Interviewer: What chemical problem does this site pose for a binder?

Designer: The target, bacterial large ribosomal subunit protein uL10, presents greasy helical surfaces beside polar strands and charged loops. A binder has to cover the hydrophobic parts while satisfying the polar groups nearby. All structures and outcomes here are computed predictions, with no assay behind them.

Interviewer: The target sequence is: MDRQGKEQLKNDLAEKFSKSSAVIVAEYRGMTVEEVTDLRVKLREVSAEFKVIKNRIAKKAIEAEVTDMKDLSDKLVGPIGIVCAYGDSAQATKTVLEFAKGNPNLKVTAGHMEGSVVNTDELKAIADLPSKEVLLGQIVGSLVAPHRGLLGVLNGVSRNLVQVINAIKDKKS

The starting minibinder, our first lead, is: DDPAFERLLREAREKGFSDEEVERIRREYLRRVAENAEKSPRLAEAAAVIFRILFRRFLDALQ

Here is the predicted structure of the unmutated complex.
Amino acid sequence: MDRQGKEQLKNDLAEKFSKSSAVIVAEYRGMTVEEVTDLRVKLREVSAEFKVIKNRIAKKAIEAEVTDMKDLSDKLVGPIGIVCAYGDSAQATKTVLEFAKGNPNLKVTAGHMEGSVVNTDELKAIADLPSKEVLLGQIVGSLVAPHRGLLGVLNGVSRNLVQVINAIKDKKS
Amino acid sequence: DDPAFERLLREAREKGFSDEEVERIRREYLRRVAENAEKSPRLAEAAAVIFRILFRRFLDALQ
Repeated sequence: MDRQGKEQLKNDLAEKFSKSSAVIVAEYRGMTVEEVTDLRVKLREVSAEFKVIKNRIAKKAIEAEVTDMKDLSDKLVGPIGIVCAYGDSAQATKTVLEFAKGNPNLKVTAGHMEGSVVNTDELKAIADLPSKEVLLGQIVGSLVAPHRGLLGVLNGVSRNLVQVINAIKDKKS
Repeated sequence: DDPAFERLLREAREKGFSDEEVERIRREYLRRVAENAEKSPRLAEAAAVIFRILFRRFLDALQ
């Protein structure tokens, strides 16, 4: 691939990163074409896509165009693909992690969402966040002060997150 | 100085959150970050990002 072709790939990837609510990094080595196709079908259902990338091109796209993702560059190691989520970041995370439970060759290693890099343990916690339907039910049930529903949910999720992180130990990070 | 969180507060105001409600959310955010920072810097960052993701999901549900 010539220099102009690499520049186009970088620009295309930078555009996808800019549109994404989340980017999830996964090792996919050992997956068959059929398994990757299944992953792509499931991700399309949640407004996400899976893309095999060249790490140097992805790093250049981040450096040049998407500097708020700069901390993700250290996670782009080895033969990886990325999931770009264009809808709800937690729903896309859940979809990828559930697929990985059924396919041990897909190994989620990191992600970037809402301005931060997240590790696999944090992604598991994100996948367990209340659904929009659950949140909407809590909002409707709190008609006088709907914003109090948010704070109540945050109390439950925050306690759960501390337990997960303490149990797994983040000293390796 | 948290640009991702400040964007969420701005979006909340656009969806009708009052100044008082925004300040309550800000206080809770800062309290959770500080509480987890006493344990470790990594827990503080995790709490911050989880809070932001849930807050965005909550704002999206209000549509």

Mutations always refer to the binder. The first trial combines A4V, K39Q and R56Q, one in each of its helices. What happens?

Designer: It ranks far worse, and the starting design stays. The model can no longer place the binder reliably. Binder A4 and K39 only graze the target, whereas R56 forms a salt bridge with target E114. Losing that charge is a plausible cause, though it isn't tested alone.

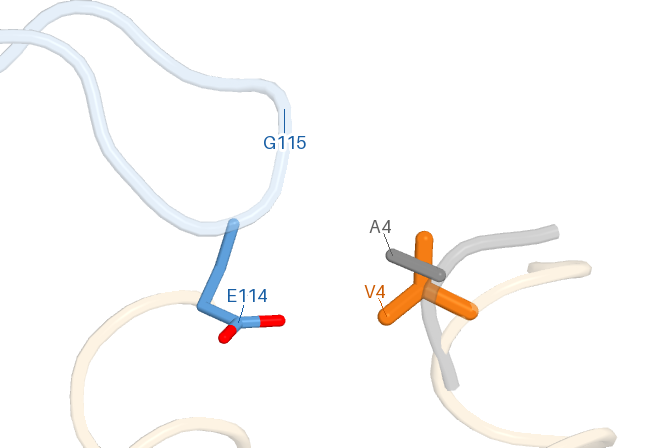
A4V near target E114 and G115, with the old side chain gray, the new one orange and target residues blue. In every panel, a dashed line is a polar contact in that particular model; the text goes by what most predictions agree on, which may be fewer bonds.

Interviewer: What about R24E in helix 2, with E45H and A48G in helix 3?

Designer: That comes out ahead in the prediction and becomes the current lead. Binder R24 has no stable partner, but E24 hydrogen-bonds to target H147 and pairs with R148. H45 trades a hydrogen bond to target S116 for packing there and a hydrogen bond to the V117 backbone. Position 48 makes no lasting contact either way. The new polar pairings may help, but the credit is shared.

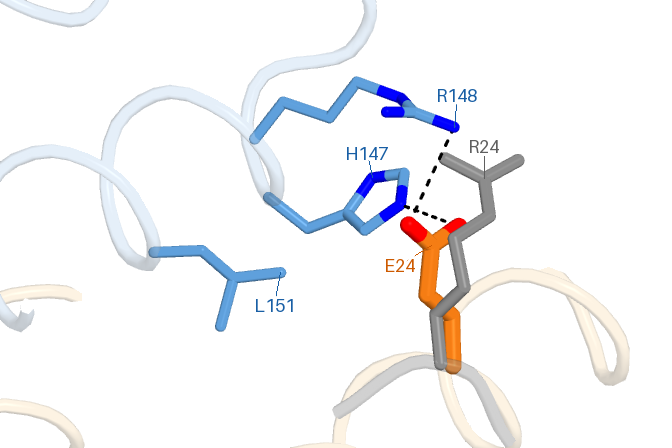
R24E with target H147, R148 and L151.

Interviewer: And L43Y with L54F, both in helix 3?

Designer: The pair badly underperforms in silico and is dropped. Binder L43 rests on target V162 and I165, and L54 sits among target L135, L150, V153 and L154. With the aromatics, no dependable binding mode emerges. Perhaps one or both rings are too bulky.

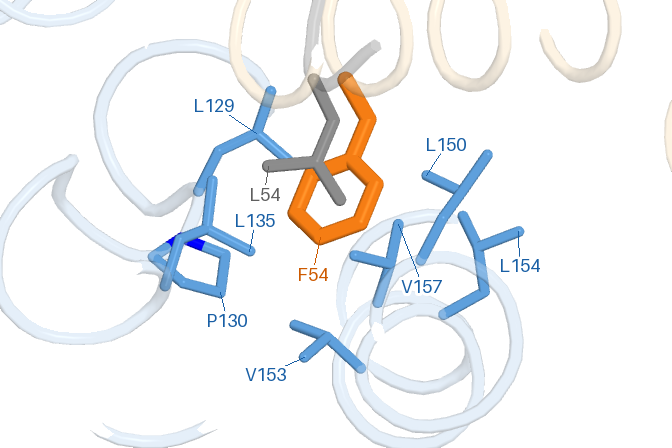
L54F among target L135, L150, V153 and L154.

Interviewer: Same positions, now L43A and L54N?

Designer: This ranks better, and both carry forward. Binder A43 leaves the interface, while N54 keeps only target L135 from the leucine's partners. The binder repositions, and its F17, E21 and E24 give up contacts with target H147. Lost packing doesn't explain a gain, so the new placement may be what matters.

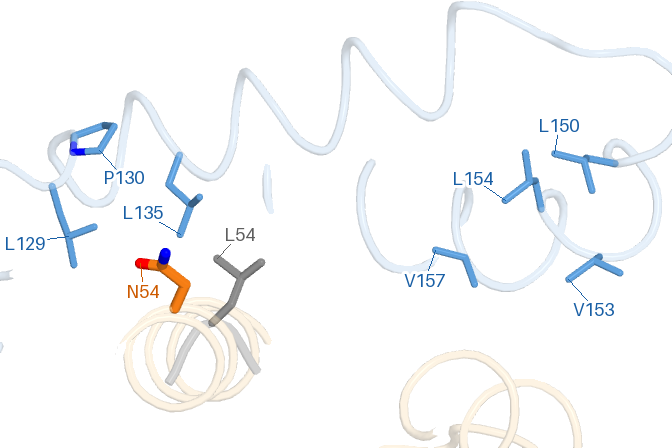
L54N among target L135, L150, V153 and L154.

Interviewer: How do E21R in helix 2 and L62I near the C-terminus fare?

Designer: They rank about level, so the current lead stays. Binder position 21 exchanges a hydrogen bond to the target V157 backbone for packing on A167. Position 62 moves from target N160 and V164 to I168. The binder shifts, apparently swapping one set of contacts for a comparable one.

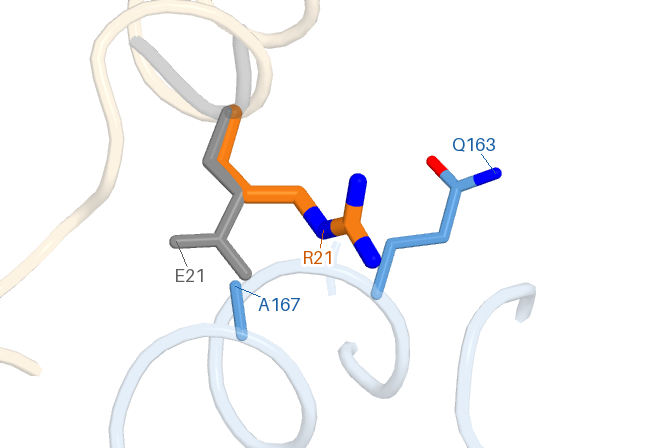
E21R near target Q163 and A167, with the old binder overlaid on the new pose.

Interviewer: What does N54T do alone?

Designer: It comes out behind and isn't kept. Threonine lies against target L154, whereas asparagine touches L135. The binder moves, regaining its contacts with target H147, while binder R57 loses target K132. This suggests that position 54 steers how the whole binder sits.

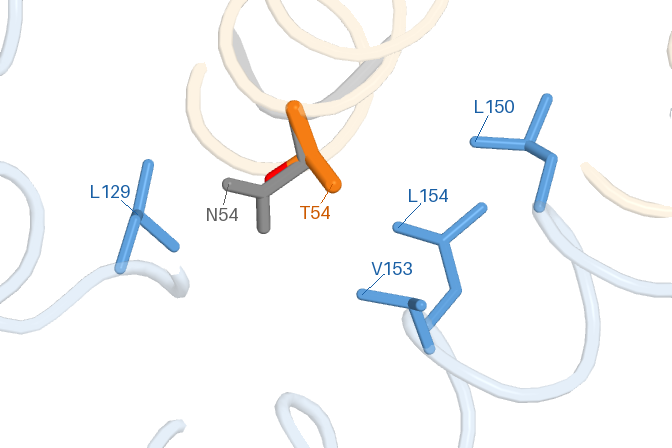
N54T near target L129, V153 and L154, with the old binder overlaid on the new pose.

Interviewer: And A46G with R52E, in helix 3?

Designer: They rank far worse and are discarded. Binder A46 touches target E122, while R52 lies along target E114 and hydrogen-bonds to its backbone and to S116. The mutant has no trustworthy placement. Glutamate would put like charges together, and glycine may loosen the helix; either could be responsible.

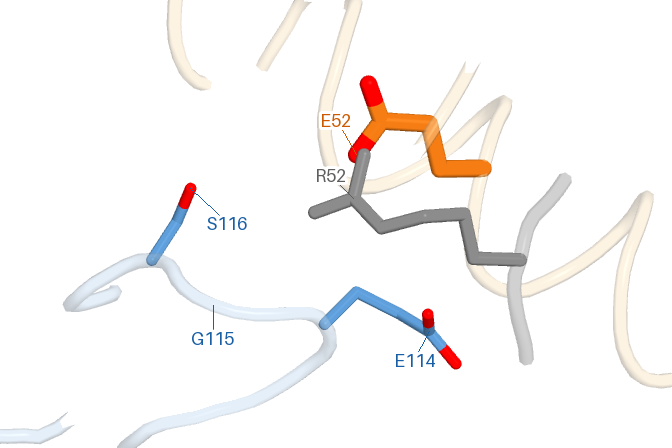
R52E beside target E114, G115 and S116.

Interviewer: Suppose leucine returns, as N54L, along with L62A?

Designer: The design underperforms in silico, leaving the current lead in place. Binder L54 reaches target L129, L154 and V157, while A62 loses target N160 and V164. The binder shifts, and its helix 2 again meets target H147 and R148. As with threonine, that arrangement accompanies a poorer result, though the smaller residue at 62 may contribute.

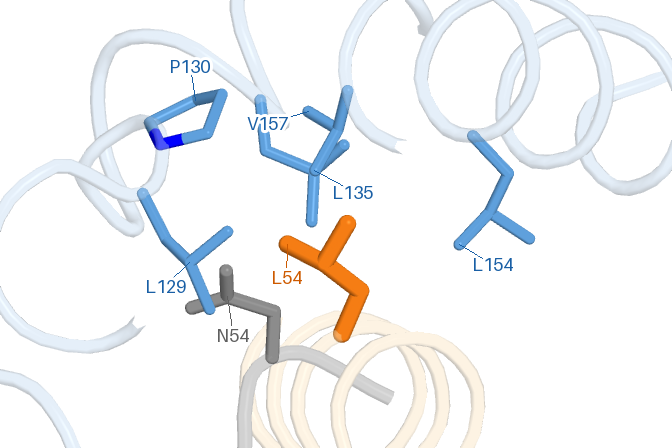
N54L with target L129, L135, L154 and V157.

Interviewer: What about A46L by itself?

Designer: It outperforms the current lead in silico and replaces it. Binder L46 keeps alanine's contact with target E122 and extends to I126. The added hydrophobic packing probably outweighs the loss of a hydrogen bond between binder H45 and target E122.

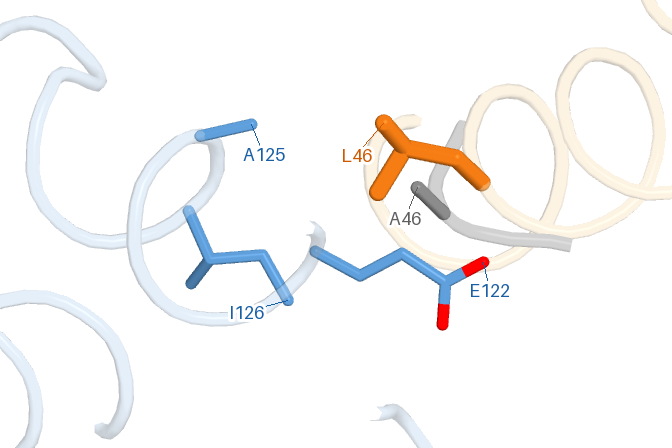
A46L with target E122, A125 and I126.

Interviewer: Next, R52M and R57W, both in helix 3?

Designer: They fall far behind in the prediction, and neither is kept. No convincing complex forms. Methionine can't reproduce binder R52's hydrogen bonds to target E114 and S116. Tryptophan can't replace binder R57's salt bridge to target D88, and R57 also hydrogen-bonds to the P130 backbone. Removing these polar anchors together seems too costly.

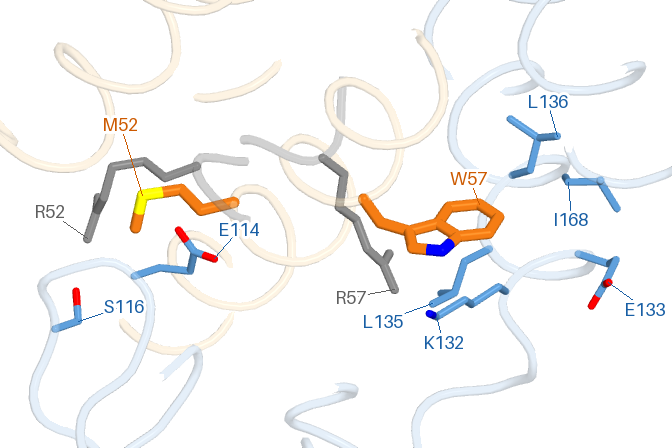
R52M and R57W with target E114, S116, K132, L135 and L136.

Interviewer: And F51W, in the middle of that helix?

Designer: The ranking is essentially unchanged, so phenylalanine stays. Tryptophan keeps target L154, adds L151 and hydrogen-bonds to N155 as the binder moves. The larger ring seems to fit, but its extra contacts bring no predicted benefit.

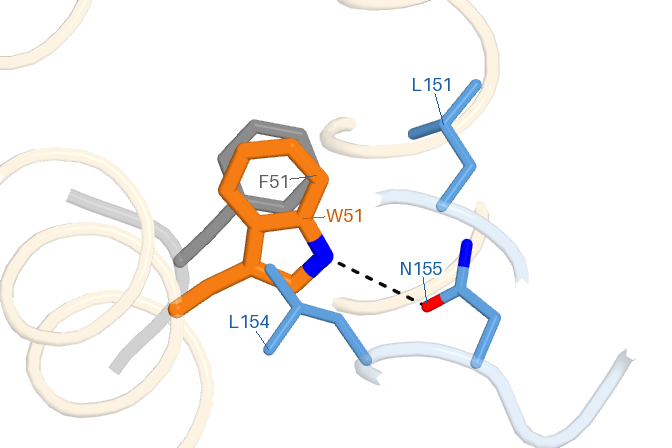
F51W with target L151, L154 and N155.

Interviewer: How about E28L and R32K in helix 2?

Designer: They tie with the current lead and aren't adopted. Neither original residue holds a stable contact at this stage. Binder L28 now meets target L151, and K32 lies against target N155, hydrogen-bonding to its backbone. This edge of the interface apparently contributes little.

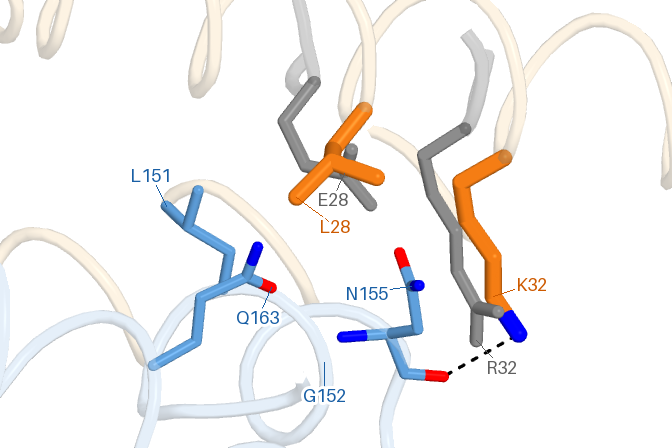
E28L and R32K near target L151, G152 and N155.

Interviewer: What does F17I do, in the loop before helix 2?

Designer: It ranks about the same, and F17 remains. The phenylalanine has no consistent partner in the current lead, and isoleucine merely brushes target N160, so little changes at the interface.

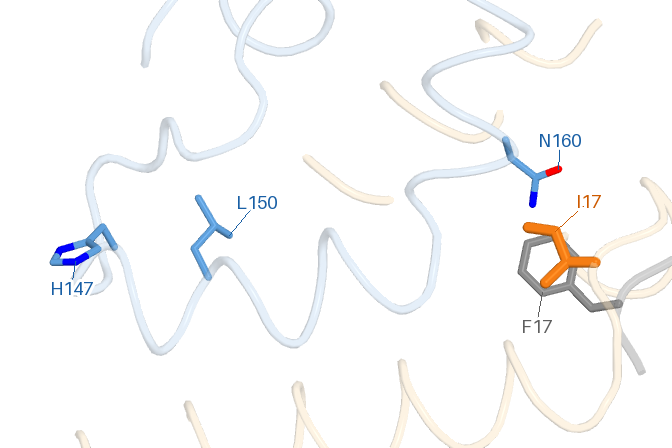
F17I near target H147, L150 and N160.

Interviewer: Then E28A with R52F?

Designer: That ranks far worse and is set aside. Binder position 28 stays clear of the target either way. F52 still leans on target E114, but the hydrogen bonds to its backbone and to S116 vanish. The binder shifts, and its I53 loses target M113. Packing alone seems a poor substitute for arginine, though the mutation isn't isolated.

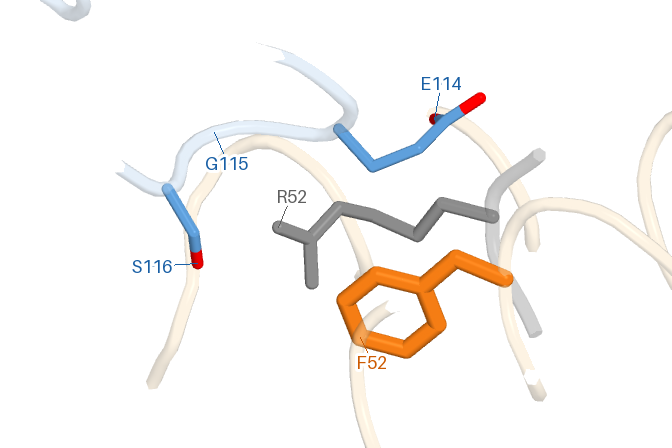
R52F beside target E114, G115 and S116.

Interviewer: And I50V with D60N, both in helix 3?

Designer: They come out even, so the current lead holds. Valine touches target L129 just as isoleucine does, and binder position 60 gives up only a glancing contact with target K132. A slightly smaller hydrophobe appears sufficient at 50.

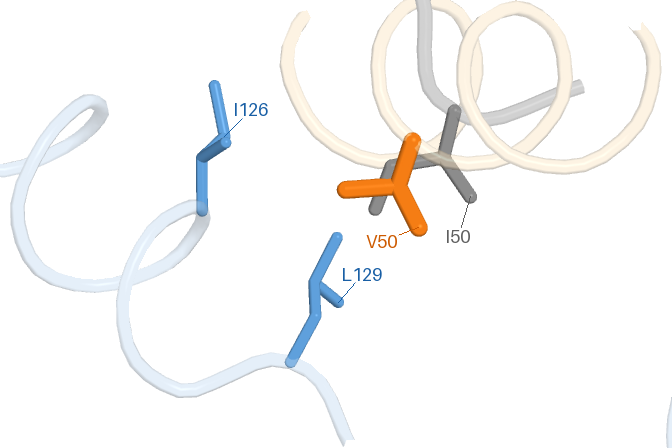
I50V beside target I126 and L129.

Interviewer: What about R57I alone?

Designer: It ranks worse, and arginine stays. Isoleucine packs against target K132, L135 and L136, but forfeits the salt bridge to D88 and the hydrogen bond to the P130 backbone. The binder also moves. I infer that these polar links are worth more than the added greasy contact.

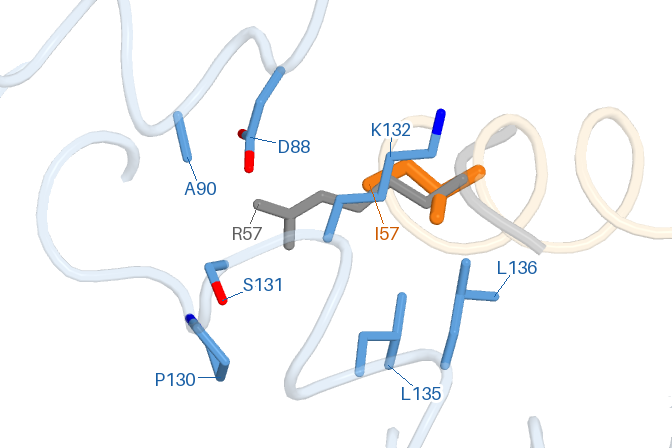
R57I with target D88, P130, K132, L135 and L136.

Interviewer: Now R7K, E28F and N54V, one per helix?

Designer: In silico they underperform by a wide margin and are dropped. Binder K7 loses arginine's salt bridge to target D68. F28 gains target L151, L154 and N155, and V54 adds target L154 to L135. The binder shifts, bringing its F17 back to target H147. This resembles the other replacements of N54, but the lost salt bridge could matter too.

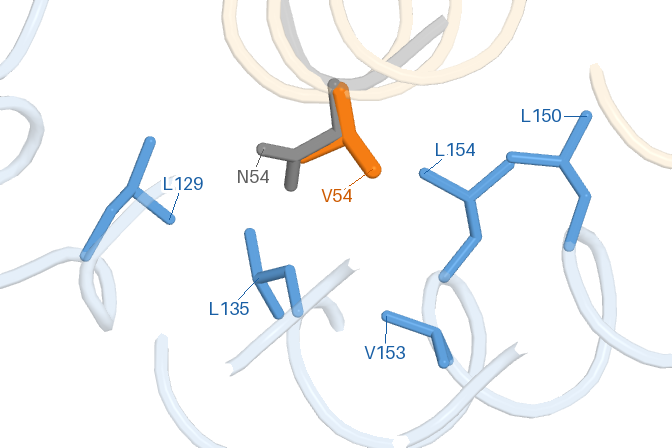
N54V among target L129, L135, L150 and L154.

Interviewer: How do L8I in helix 1 and I50D in helix 3 fare?

Designer: They come out far behind, and the current lead is unchanged. Binder position 8 skims target E114 with either residue. D50 scarcely reaches target L129, where isoleucine packs, and binder A61 loses target L136. A charge facing that hydrophobic surface is the likelier culprit, since valine is tolerated.

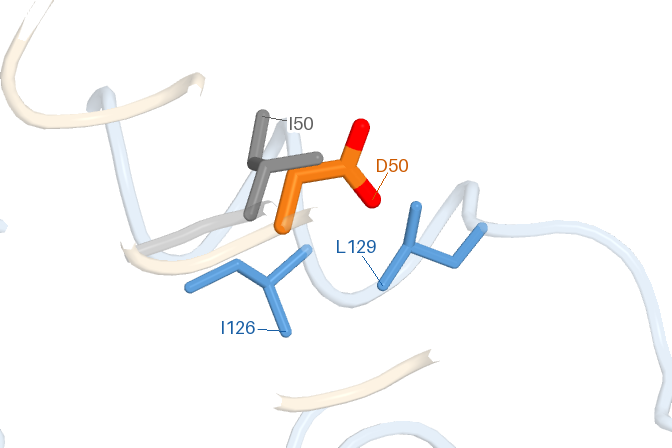
I50D beside target I126 and L129.

Interviewer: And R32A in helix 2, with A44G and F58I in helix 3?

Designer: The combination ranks better and becomes the current lead. Binder A32 lightly touches target V157 and N160, where arginine has no lasting contact, and position 44 stays off the target. I58 keeps target I139 and exchanges L150 for L161 as the binder shifts. Smaller side chains may allow a better fit, but no single mutation can be credited.

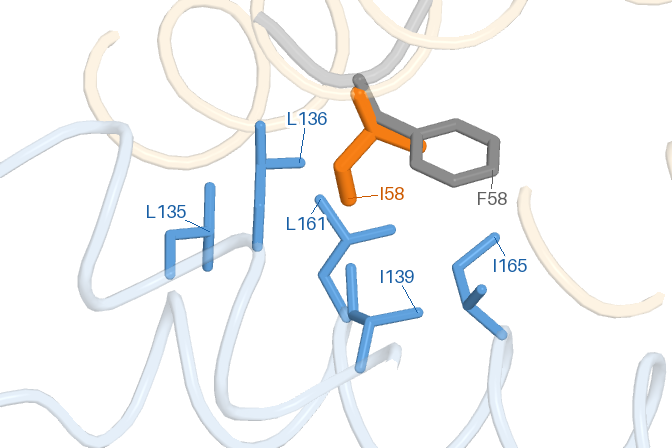
F58I with target L135, I139 and L161, with the old binder overlaid on the new pose.

Interviewer: Which design is best overall?

Designer: That last one, which ranks far better than the start and has a confidently predicted interface. It carries R24E, R32A, L43A, A44G, E45H, A46L, A48G, L54N and F58I.

Its sequence is: DDPAFERLLREAREKGFSDEEVEEIRREYLRAVAENAEKSPRAGHLAGVIFRINFRRILDALQ

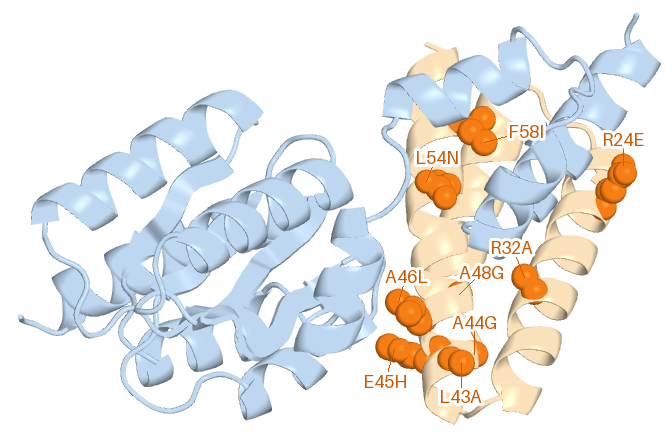
The final complex, with the target pale blue, the binder pale orange and side chains that differ from the start as orange spheres.

Interviewer: So what does this target want from a binder?

Designer: The predictions favor a hydrophobic face on helix 3, bordered by arginines. Binder L46 covers target I126, I50 meets target L129 and V157, I53 meets target M113 and I126, and F51, F55 and I58 gather around target L161. Leucine beats alanine at 46, and valine seems adequate at 50.

Binder R52 and R56 engage target E114, and R57 reaches target D88 and the P130 backbone. Only R57 is tested alone, but every design replacing one of them falls behind. At binder position 54 the predictions favor asparagine, which in the final model touches target L135 and hydrogen-bonds to S158. Helix 2 looks more forgiving and ends up against target V164 and I168.

The predictions argue against removing those arginines, putting a charge at binder position 50, or placing aromatics at 43 and 54 together. They also discourage adding hydrophobic contact for its own sake, since extra packing repeatedly fails to improve the ranking.